Engineer: This site on a GyrI-like domain-containing protein from Bacillota mixes aromatic and aliphatic side chains with charges of both signs. How does an antibody Fv cover the greasy parts while giving those charges partners?

The target is: MESGKYLTFLIPHTTDAVQTAWKMCFSELEKLGYLFDKSRPIMERYRKTFVDRHYCELCVPILQFGFELLS

The starting Fv is: VH: QVQLQESGPGLVAPSQSLSITCTVSGFSLTSDEVNWVRQPPGKGLEWLGMINSDGKTSYNSALKSRLSISKDNSKSQVFLKMNSLHTDDTARYYCARETITRFDYWGQGTTLTVSS VL: DIVLTQSPASLSASVGETVTITCRASGNVHYVLAWYQQKQGKSPQLLVYYADNLADGVPSRFSGSGSGTQYSLKINSLQPEDFGSYYCQHDLQLPSTFGGGTKLEIK

A model of the two together, with the target as the first chain:
């Protein structure tokens, strides 16, 4: 996992939930005003603490400073 | 309102260098990314490279030895430079703003002809 | 580098017909696939992003679908203004690449 800032989504550890998170993660970045960092990969992370409770993580790399969303 | 406009030399001889300027308005180069795309006459779109808000660049693998992208945030300008031009570099050159995995605003493009 | 293969390269259709254009990726692009329309002599315009989201102002007769390595753009009930070229693009990682294009002509 490359260093830098990430927006991490805690999601149910199921195939359907992981696919949904991949599909929705960019709309969530937009809502929160973050910019995606394409130079680093999006990663699924399976830490024991969360997997034991049936969760996993989708880690989306973001740029240090996001676009300000003033509507 | 978001706008991008390319300006370039129009006609250049082979072996010389191209310099195209993309002037942007309606957004800040410190918050959004700009991509360069070209289109030879009658052919498809070819991604050339990009510069992100932090000034980091990435280039088309086949062209990277000849390409350079830079910007001046205070002037709202992005620059494309290409060295060692060939007649195959004849194309319409576009700049486009990227908003999270999509190119939502494009300039009108500027035509470059590389000819003796 | 992920290569996008569009098919067909060209097609002819009549106003009112439904057409489907496909885009195959050489690797999983995880829904990060966009579609652009380019009318002759004009700049490309975004139609669909993230596989199935319509860009603002795009008519509902356009729809995108797909997952993994296979994606499609469907145009229901073709209108005269729909003729032109269509390109898919992946943008999950660098370098970004475009498909070879599909030219849609009036029959």

Analyst: Nothing here is measured; structures and binding effects alike are computational predictions. Numbering runs sequentially along each chain. Initially, the light chain covers target W22 and shares target F26 with heavy-chain CDR-H3. Salt bridges join heavy-chain E98 and light-chain D91 to target K38, heavy-chain R102 to target E30, and light-chain D52 to target K23.

Engineer: Would heavy-chain T99→Y/I100→L with light-chain Y31→F/L94→I be worth keeping?

Analyst: Yes, predicted binding improves, and this mutant becomes the parent. In CDR-H3, Y99 lies against target E30 and L35, where threonine made no lasting contact, and L100 trades target F26 for L35. Light-chain F31 adds target Q19, while light-chain I94 keeps target K38 but leaves S39. Heavy-chain N35 and M50 also engage that lysine. Broader nonpolar coverage may help, though no mutation is isolated.

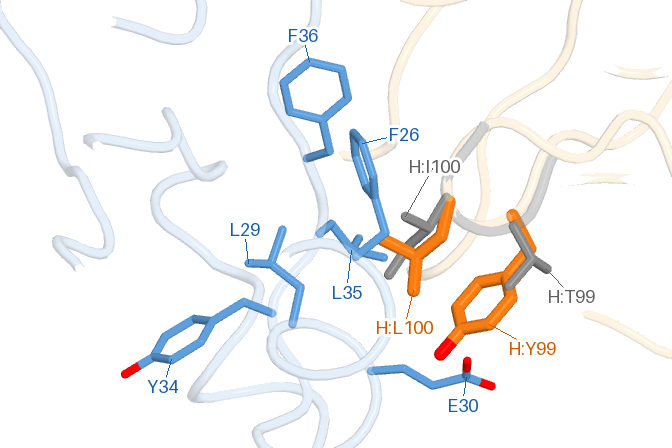
Heavy-chain I100→L/T99→Y near target L29, E30 and L35, with old side chains gray, new ones orange and target residues blue. Throughout, dashed lines are the polar contacts of just the one model drawn; the text goes by what most predictions agree on, which may be fewer bonds.

Engineer: Does heavy-chain N35→F/N52→F with light-chain Q93→W/I94→W loosen the hold?

Analyst: Yes, the predicted hold is far weaker, with no reliable placement. In the parent, heavy-chain N35 hydrogen-bonds to target K38, light-chain Q93 and I94 flank it, and heavy-chain N52 meets target L63. These large rings may crowd the lysine's surroundings.

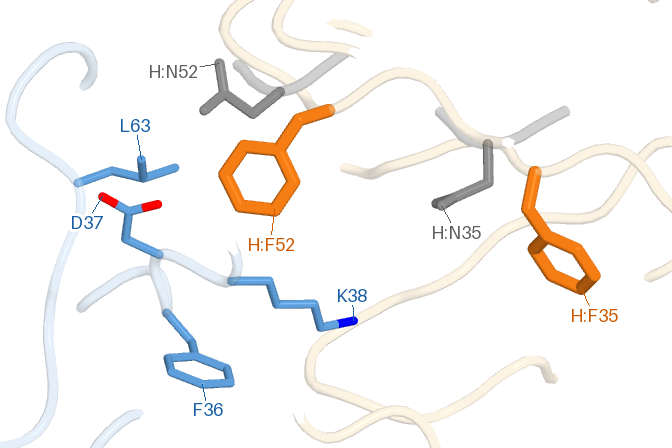
Heavy-chain N52→F/N35→F near target D37, K38 and L63.

Engineer: After heavy-chain N52→I/T101→L/R102→K with light-chain F31→S, how well does it bind?

Analyst: Probably far less well; the modelled arrangement becomes uncertain. The mutations remove the ring covering target W22, replace the threonine against target F26 and F36, and alter the partners of target E30 and L63. Any could be responsible.

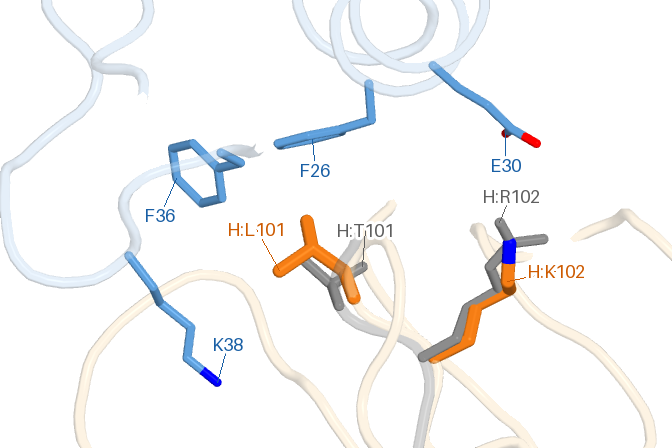
Heavy-chain T101→L/R102→K near target F26, E30 and F36.

Engineer: Is heavy-chain S53→P/L100→A an upgrade or a downgrade?

Analyst: Neither; it is a predicted sideways move, so the parent stays. Alanine leaves target L29 and only grazes E30 and L35, while proline in CDR-H2 sits closer against target L63 than serine did. The changes may offset each other, or both matter little.

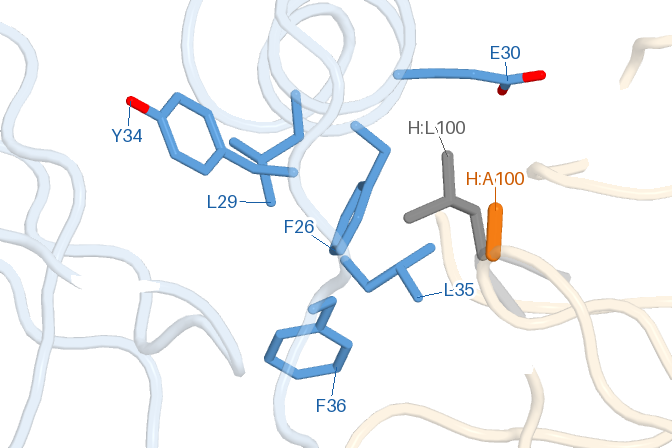
Heavy-chain L100→A near target L29, E30 and L35.

Engineer: Would heavy-chain T101→H with light-chain F31→S be worth adopting?

Analyst: No, predicted binding declines sharply, and no dependable complex emerges. Histidine may be too bulky beside target F26 and F36, and serine cannot cover target W22 as phenylalanine does. Both positions also changed in an earlier steep decline, so their effects remain entangled.

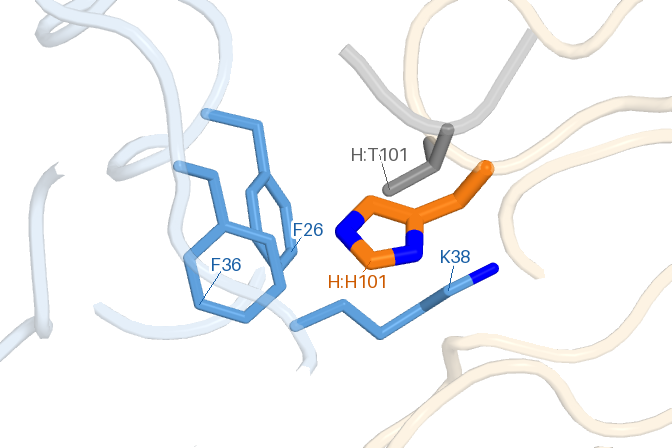
Heavy-chain T101→H near target F26, F36 and K38.

Engineer: Does heavy-chain E98→Q/T101→S/R102→S with light-chain D91→Y reduce the hold?

Analyst: Yes, drastically in the prediction, which finds no trustworthy docking. The acids pairing with target K38 disappear, as does the arginine pairing with target E30, and the threonine against target F26 loses its methyl group. Lost charge pairing is a plausible cause.

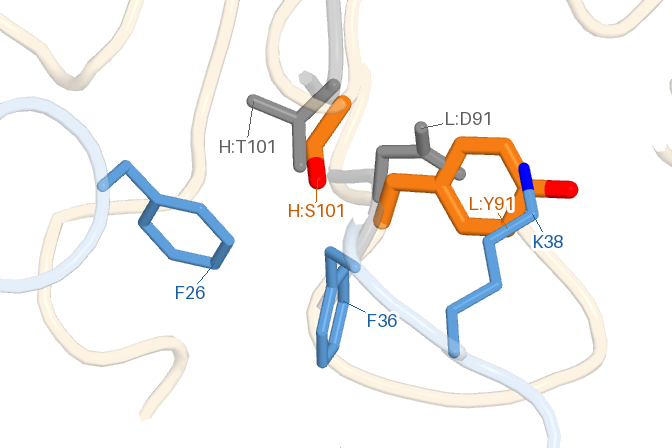
Light-chain D91→Y and heavy-chain T101→S, laid onto the parent's pose, near target F26, F36 and K38.

Engineer: How does it bind after light-chain L92→W?

Analyst: Probably far less well, with no convincing modelled fit. This CDR-L3 leucine only brushes target W22, F36, K38 and I42, yet replacing it alone is enough. Tryptophan presumably overfills the space or distorts the loop: light contact need not mean spare room.

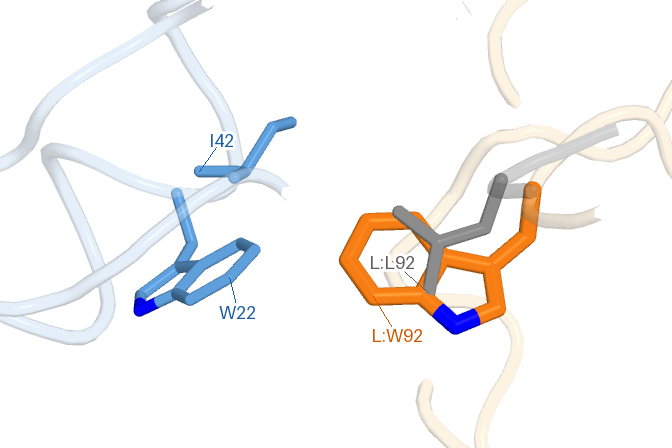
Light-chain L92→W near target W22 and I42.

Engineer: Is heavy-chain Y99→W with light-chain I94→F a step up or down?

Analyst: A predicted step down. Tryptophan keeps target L35 but loses E30. Phenylalanine adds target S39, yet heavy-chain N35 and M50 lose target K38, and heavy-chain K56 loses its hydrogen bond to target S39. The larger rings may displace neighbouring contacts.

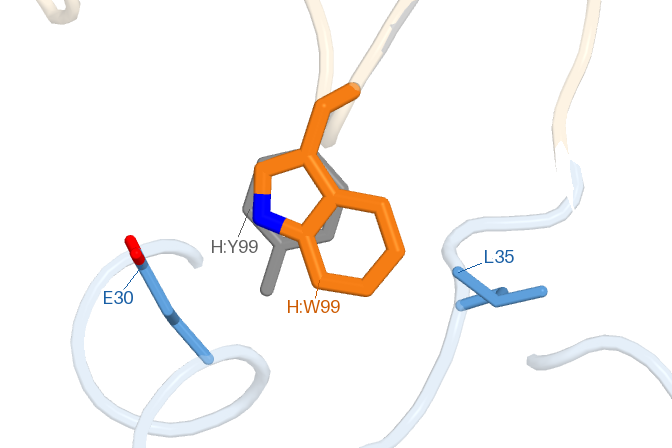
Heavy-chain Y99→W near target E30 and L35.

Engineer: Would heavy-chain Y99→T with light-chain F31→Y/Q93→R/I94→L be worth keeping?

Analyst: No, predicted binding declines. Restoring these starting residues gives up the tyrosine's contact with target E30 and L35, and the phenylalanine's with target Q19. The new arginine only skims target K38, while heavy-chain N35, M50 and K56 again disengage. Apparently heavy-chain L100 cannot sustain the earlier gain in this company.

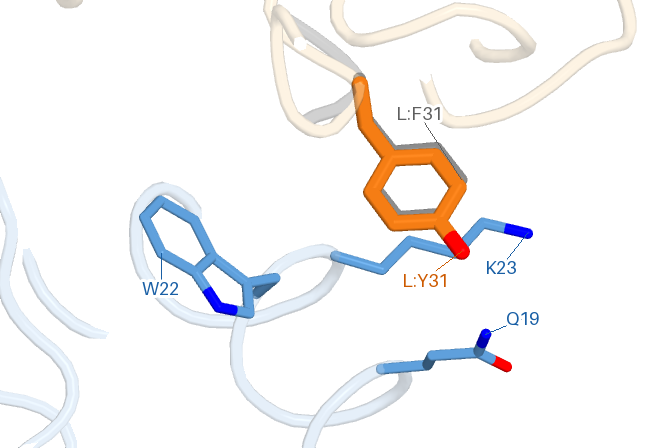
Light-chain F31→Y near target Q19, W22 and K23.

Engineer: Does heavy-chain K56→R weaken the hold?

Analyst: No, the predicted hold is essentially unaffected, and lysine stays. Arginine preserves the hydrogen bond to target S39 and adds a salt bridge to target D37. That pairing may only repay the cost of shedding water.

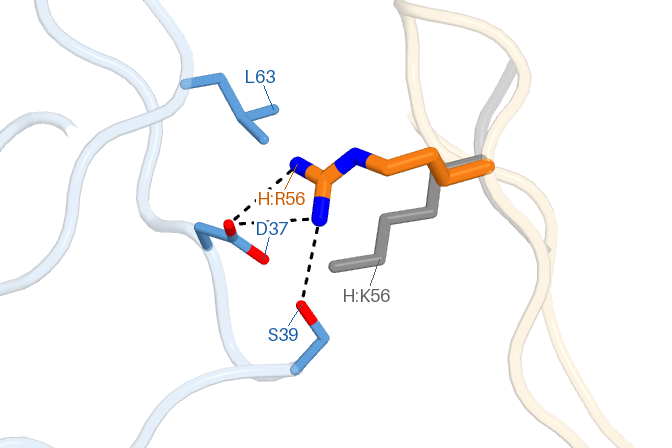
Heavy-chain K56→R near target D37 and S39.

Engineer: After heavy-chain S53→Y with light-chain Q93→D, how well does it bind?

Analyst: Less well, by prediction. Where serine grazed target L63, tyrosine rests against L63 and Q64 and hydrogen-bonds to the Q64 backbone. Aspartate, like glutamine, stays marginal to target K38. These contacts do not explain the decline.

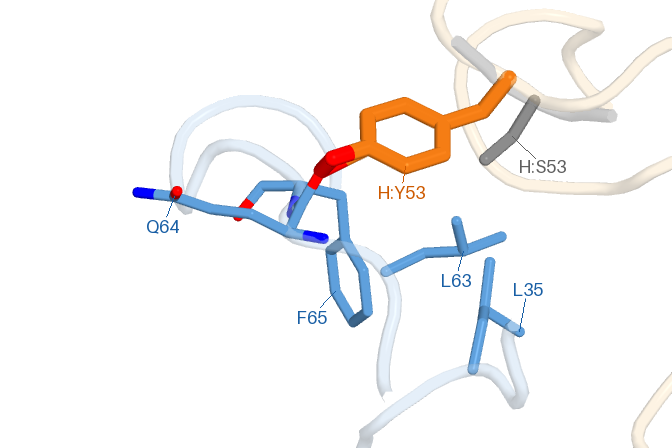
Heavy-chain S53→Y near target L63 and Q64.

Engineer: Is heavy-chain T30→F/D54→Y an upgrade or a downgrade?

Analyst: Neither, as modelled, so the parent stands. Heavy-chain position 30 stays clear of the target. Aspartate only brushed target L63 and F65, whereas tyrosine meets L63 and Q64 and bonds to the Q64 backbone, without evident net benefit.

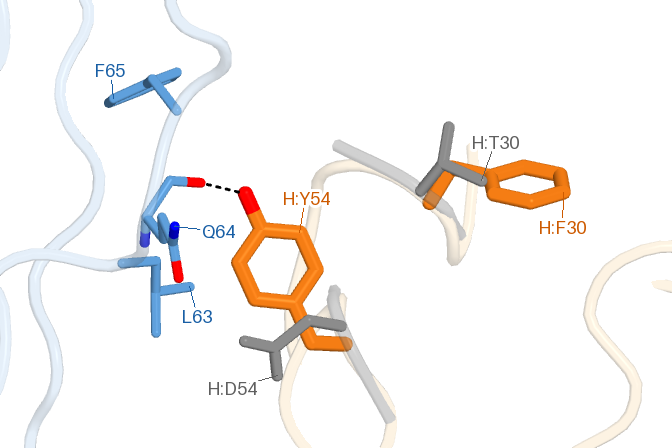
Heavy-chain D54→Y/T30→F with target L63, Q64 and F65.

Engineer: Would light-chain H30→Y/F31→Y/D52→S/I94→L be worth adopting?

Analyst: No, predicted binding falls. Both CDR-L1 tyrosines contact target W22, and leucine still meets target K38, but contact with target Q19 goes and serine cannot keep the salt bridge to target K23. Heavy-chain N35 and K56 also lose their hydrogen bonds. Several losses may add up.

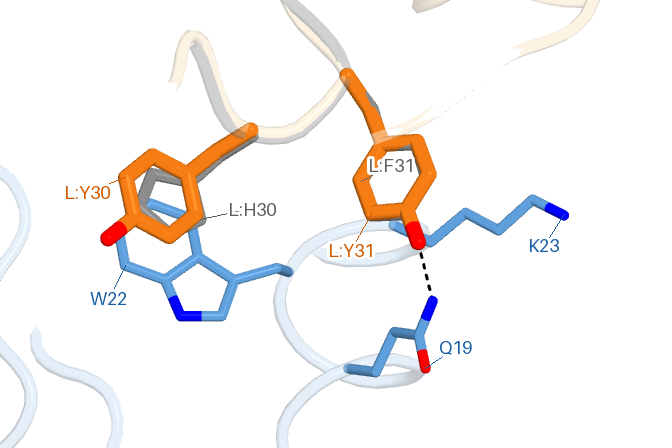
Light-chain F31→Y/H30→Y near target Q19, W22 and K23.

Engineer: Does heavy-chain D54→E reduce the hold?

Analyst: No, the predicted hold becomes firmer, making this the parent. An extra methylene apparently lets the side chain settle against target L63 and hydrogen-bond to the target's Q64 backbone. Tyrosine made similar contacts without a gain, albeit alongside another mutation, so a flexible acid may suit this spot better.

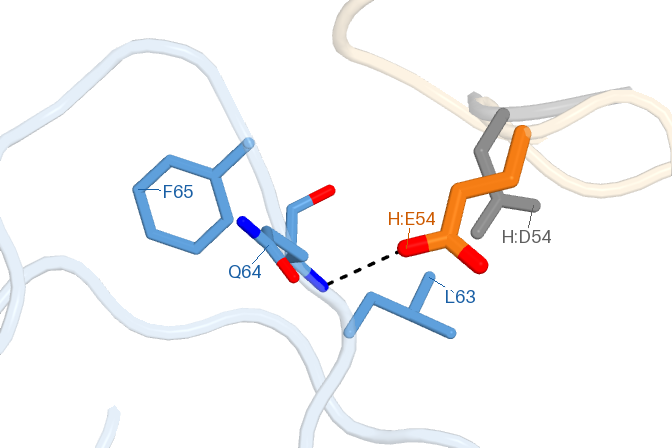
Heavy-chain D54→E near target L63, Q64 and F65.

Engineer: How does it bind after heavy-chain S53→D/F103→W with light-chain D52→S/Q93→D?

Analyst: Probably less well. Heavy-chain D53 moves against target L35, but heavy-chain N52 loses target L63, and the salt bridge to target K23 goes again. Heavy-chain W103 and light-chain D93 remain peripheral to target K38. Each light-chain mutation has now appeared in another decline, though never alone.

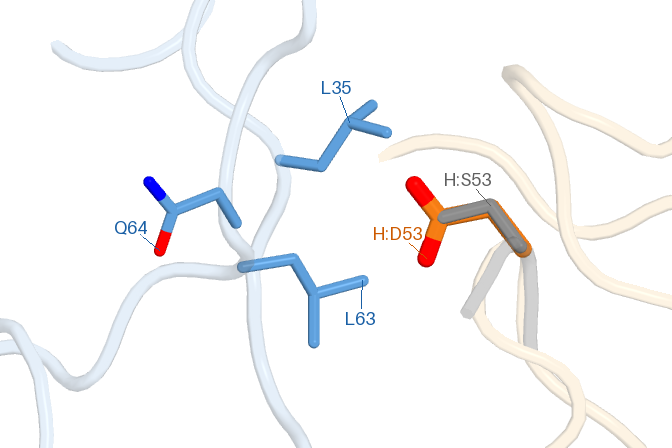
Heavy-chain S53→D near target L35, L63 and Q64.

Engineer: On this parent, is heavy-chain K56→R an upgrade or a downgrade?

Analyst: Again a predicted sideways move, so it is not kept. Here lysine has no persistent target contact, while arginine bridges to target D37 and hydrogen-bonds to S39. Extra polar contacts need not improve a design.

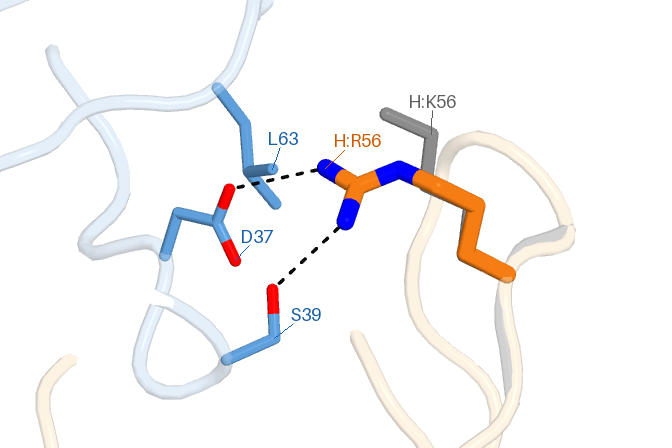
Heavy-chain K56→R beside target D37, S39 and L63.

Engineer: Would light-chain Y50→R/Q93→T be worth keeping?

Analyst: Yes, predicted binding improves, and this becomes the parent. Arginine in CDR-L2 lies against target F26 as tyrosine did, threonine only grazes target K38, and heavy-chain N35 loses its hydrogen bond to that lysine. A cation could favor the aromatic face, but the contacts neither explain the gain nor single out a mutation.

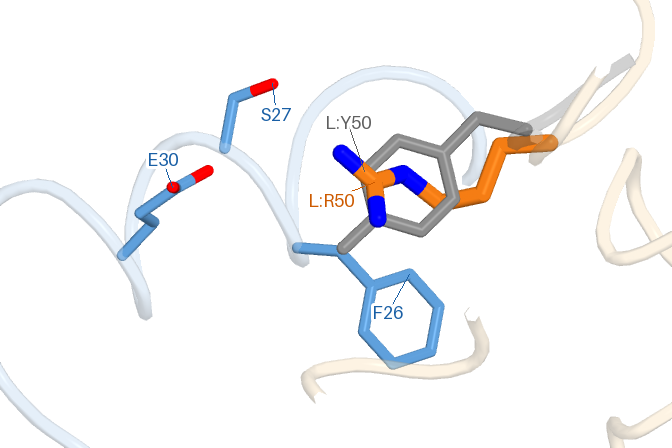
Light-chain Y50→R near target F26, S27 and E30.

Engineer: Does heavy-chain K56→E with light-chain R50→P loosen the hold?

Analyst: Yes, the predicted loss is large. Glutamate gives up the lysine's hydrogen bond to target S39 and puts negative charge beside target D37. Proline abandons target F26 and merely brushes K23. Repulsion and lost coverage may both contribute.

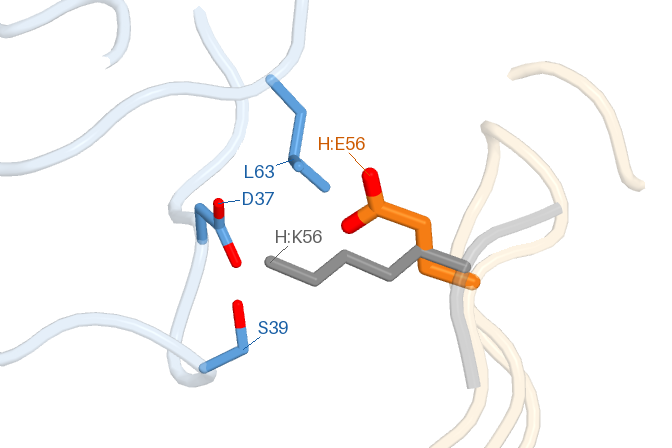
Heavy-chain K56→E near target D37 and S39.

Engineer: Which design is best overall?

Analyst: The one carrying heavy-chain D54→E/T99→Y/I100→L and light-chain Y31→F/Y50→R/Q93→T/L94→I. It is predicted to bind far better than the start, with a confidently modelled interface.

Its sequence is: VH: QVQLQESGPGLVAPSQSLSITCTVSGFSLTSDEVNWVRQPPGKGLEWLGMINSEGKTSYNSALKSRLSISKDNSKSQVFLKMNSLHTDDTARYYCAREYLTRFDYWGQGTTLTVSS VL: DIVLTQSPASLSASVGETVTITCRASGNVHFVLAWYQQKQGKSPQLLVYRADNLADGVPSRFSGSGSGTQYSLKINSLQPEDFGSYYCQHDLTIPSTFGGGTKLEIK

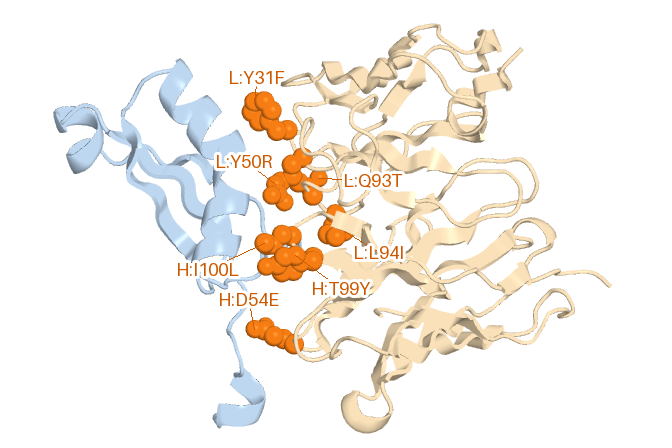
The whole final complex, with the target pale blue, the binder pale orange and side chains differing from the start as orange spheres.

Engineer: What does this target want from a binder?

Analyst: The predictions favor matched charges: acids at heavy-chain 98 and light-chain 91 for target K38, an acid at light-chain 52 for target K23, and arginine at heavy-chain 102 for target E30. Around these, they favor light-chain F31 over target W22, heavy-chain Y99 and L100 across target E30 and L35, and compact heavy-chain T101 with light-chain R50 against target F26. Heavy-chain M50 and light-chain I94 supply nonpolar contact with target K38.

Most of those preferences come from combined mutations. The clearest isolated results favor glutamate over aspartate at heavy-chain 54, reaching target L63 and the Q64 backbone, and leucine over tryptophan at light-chain 92, while lysine and arginine serve equally at heavy-chain 56. More tentatively, the predictions argue against large rings crowding target K38, an acid beside target D37, and stripping away the starting salt bridges.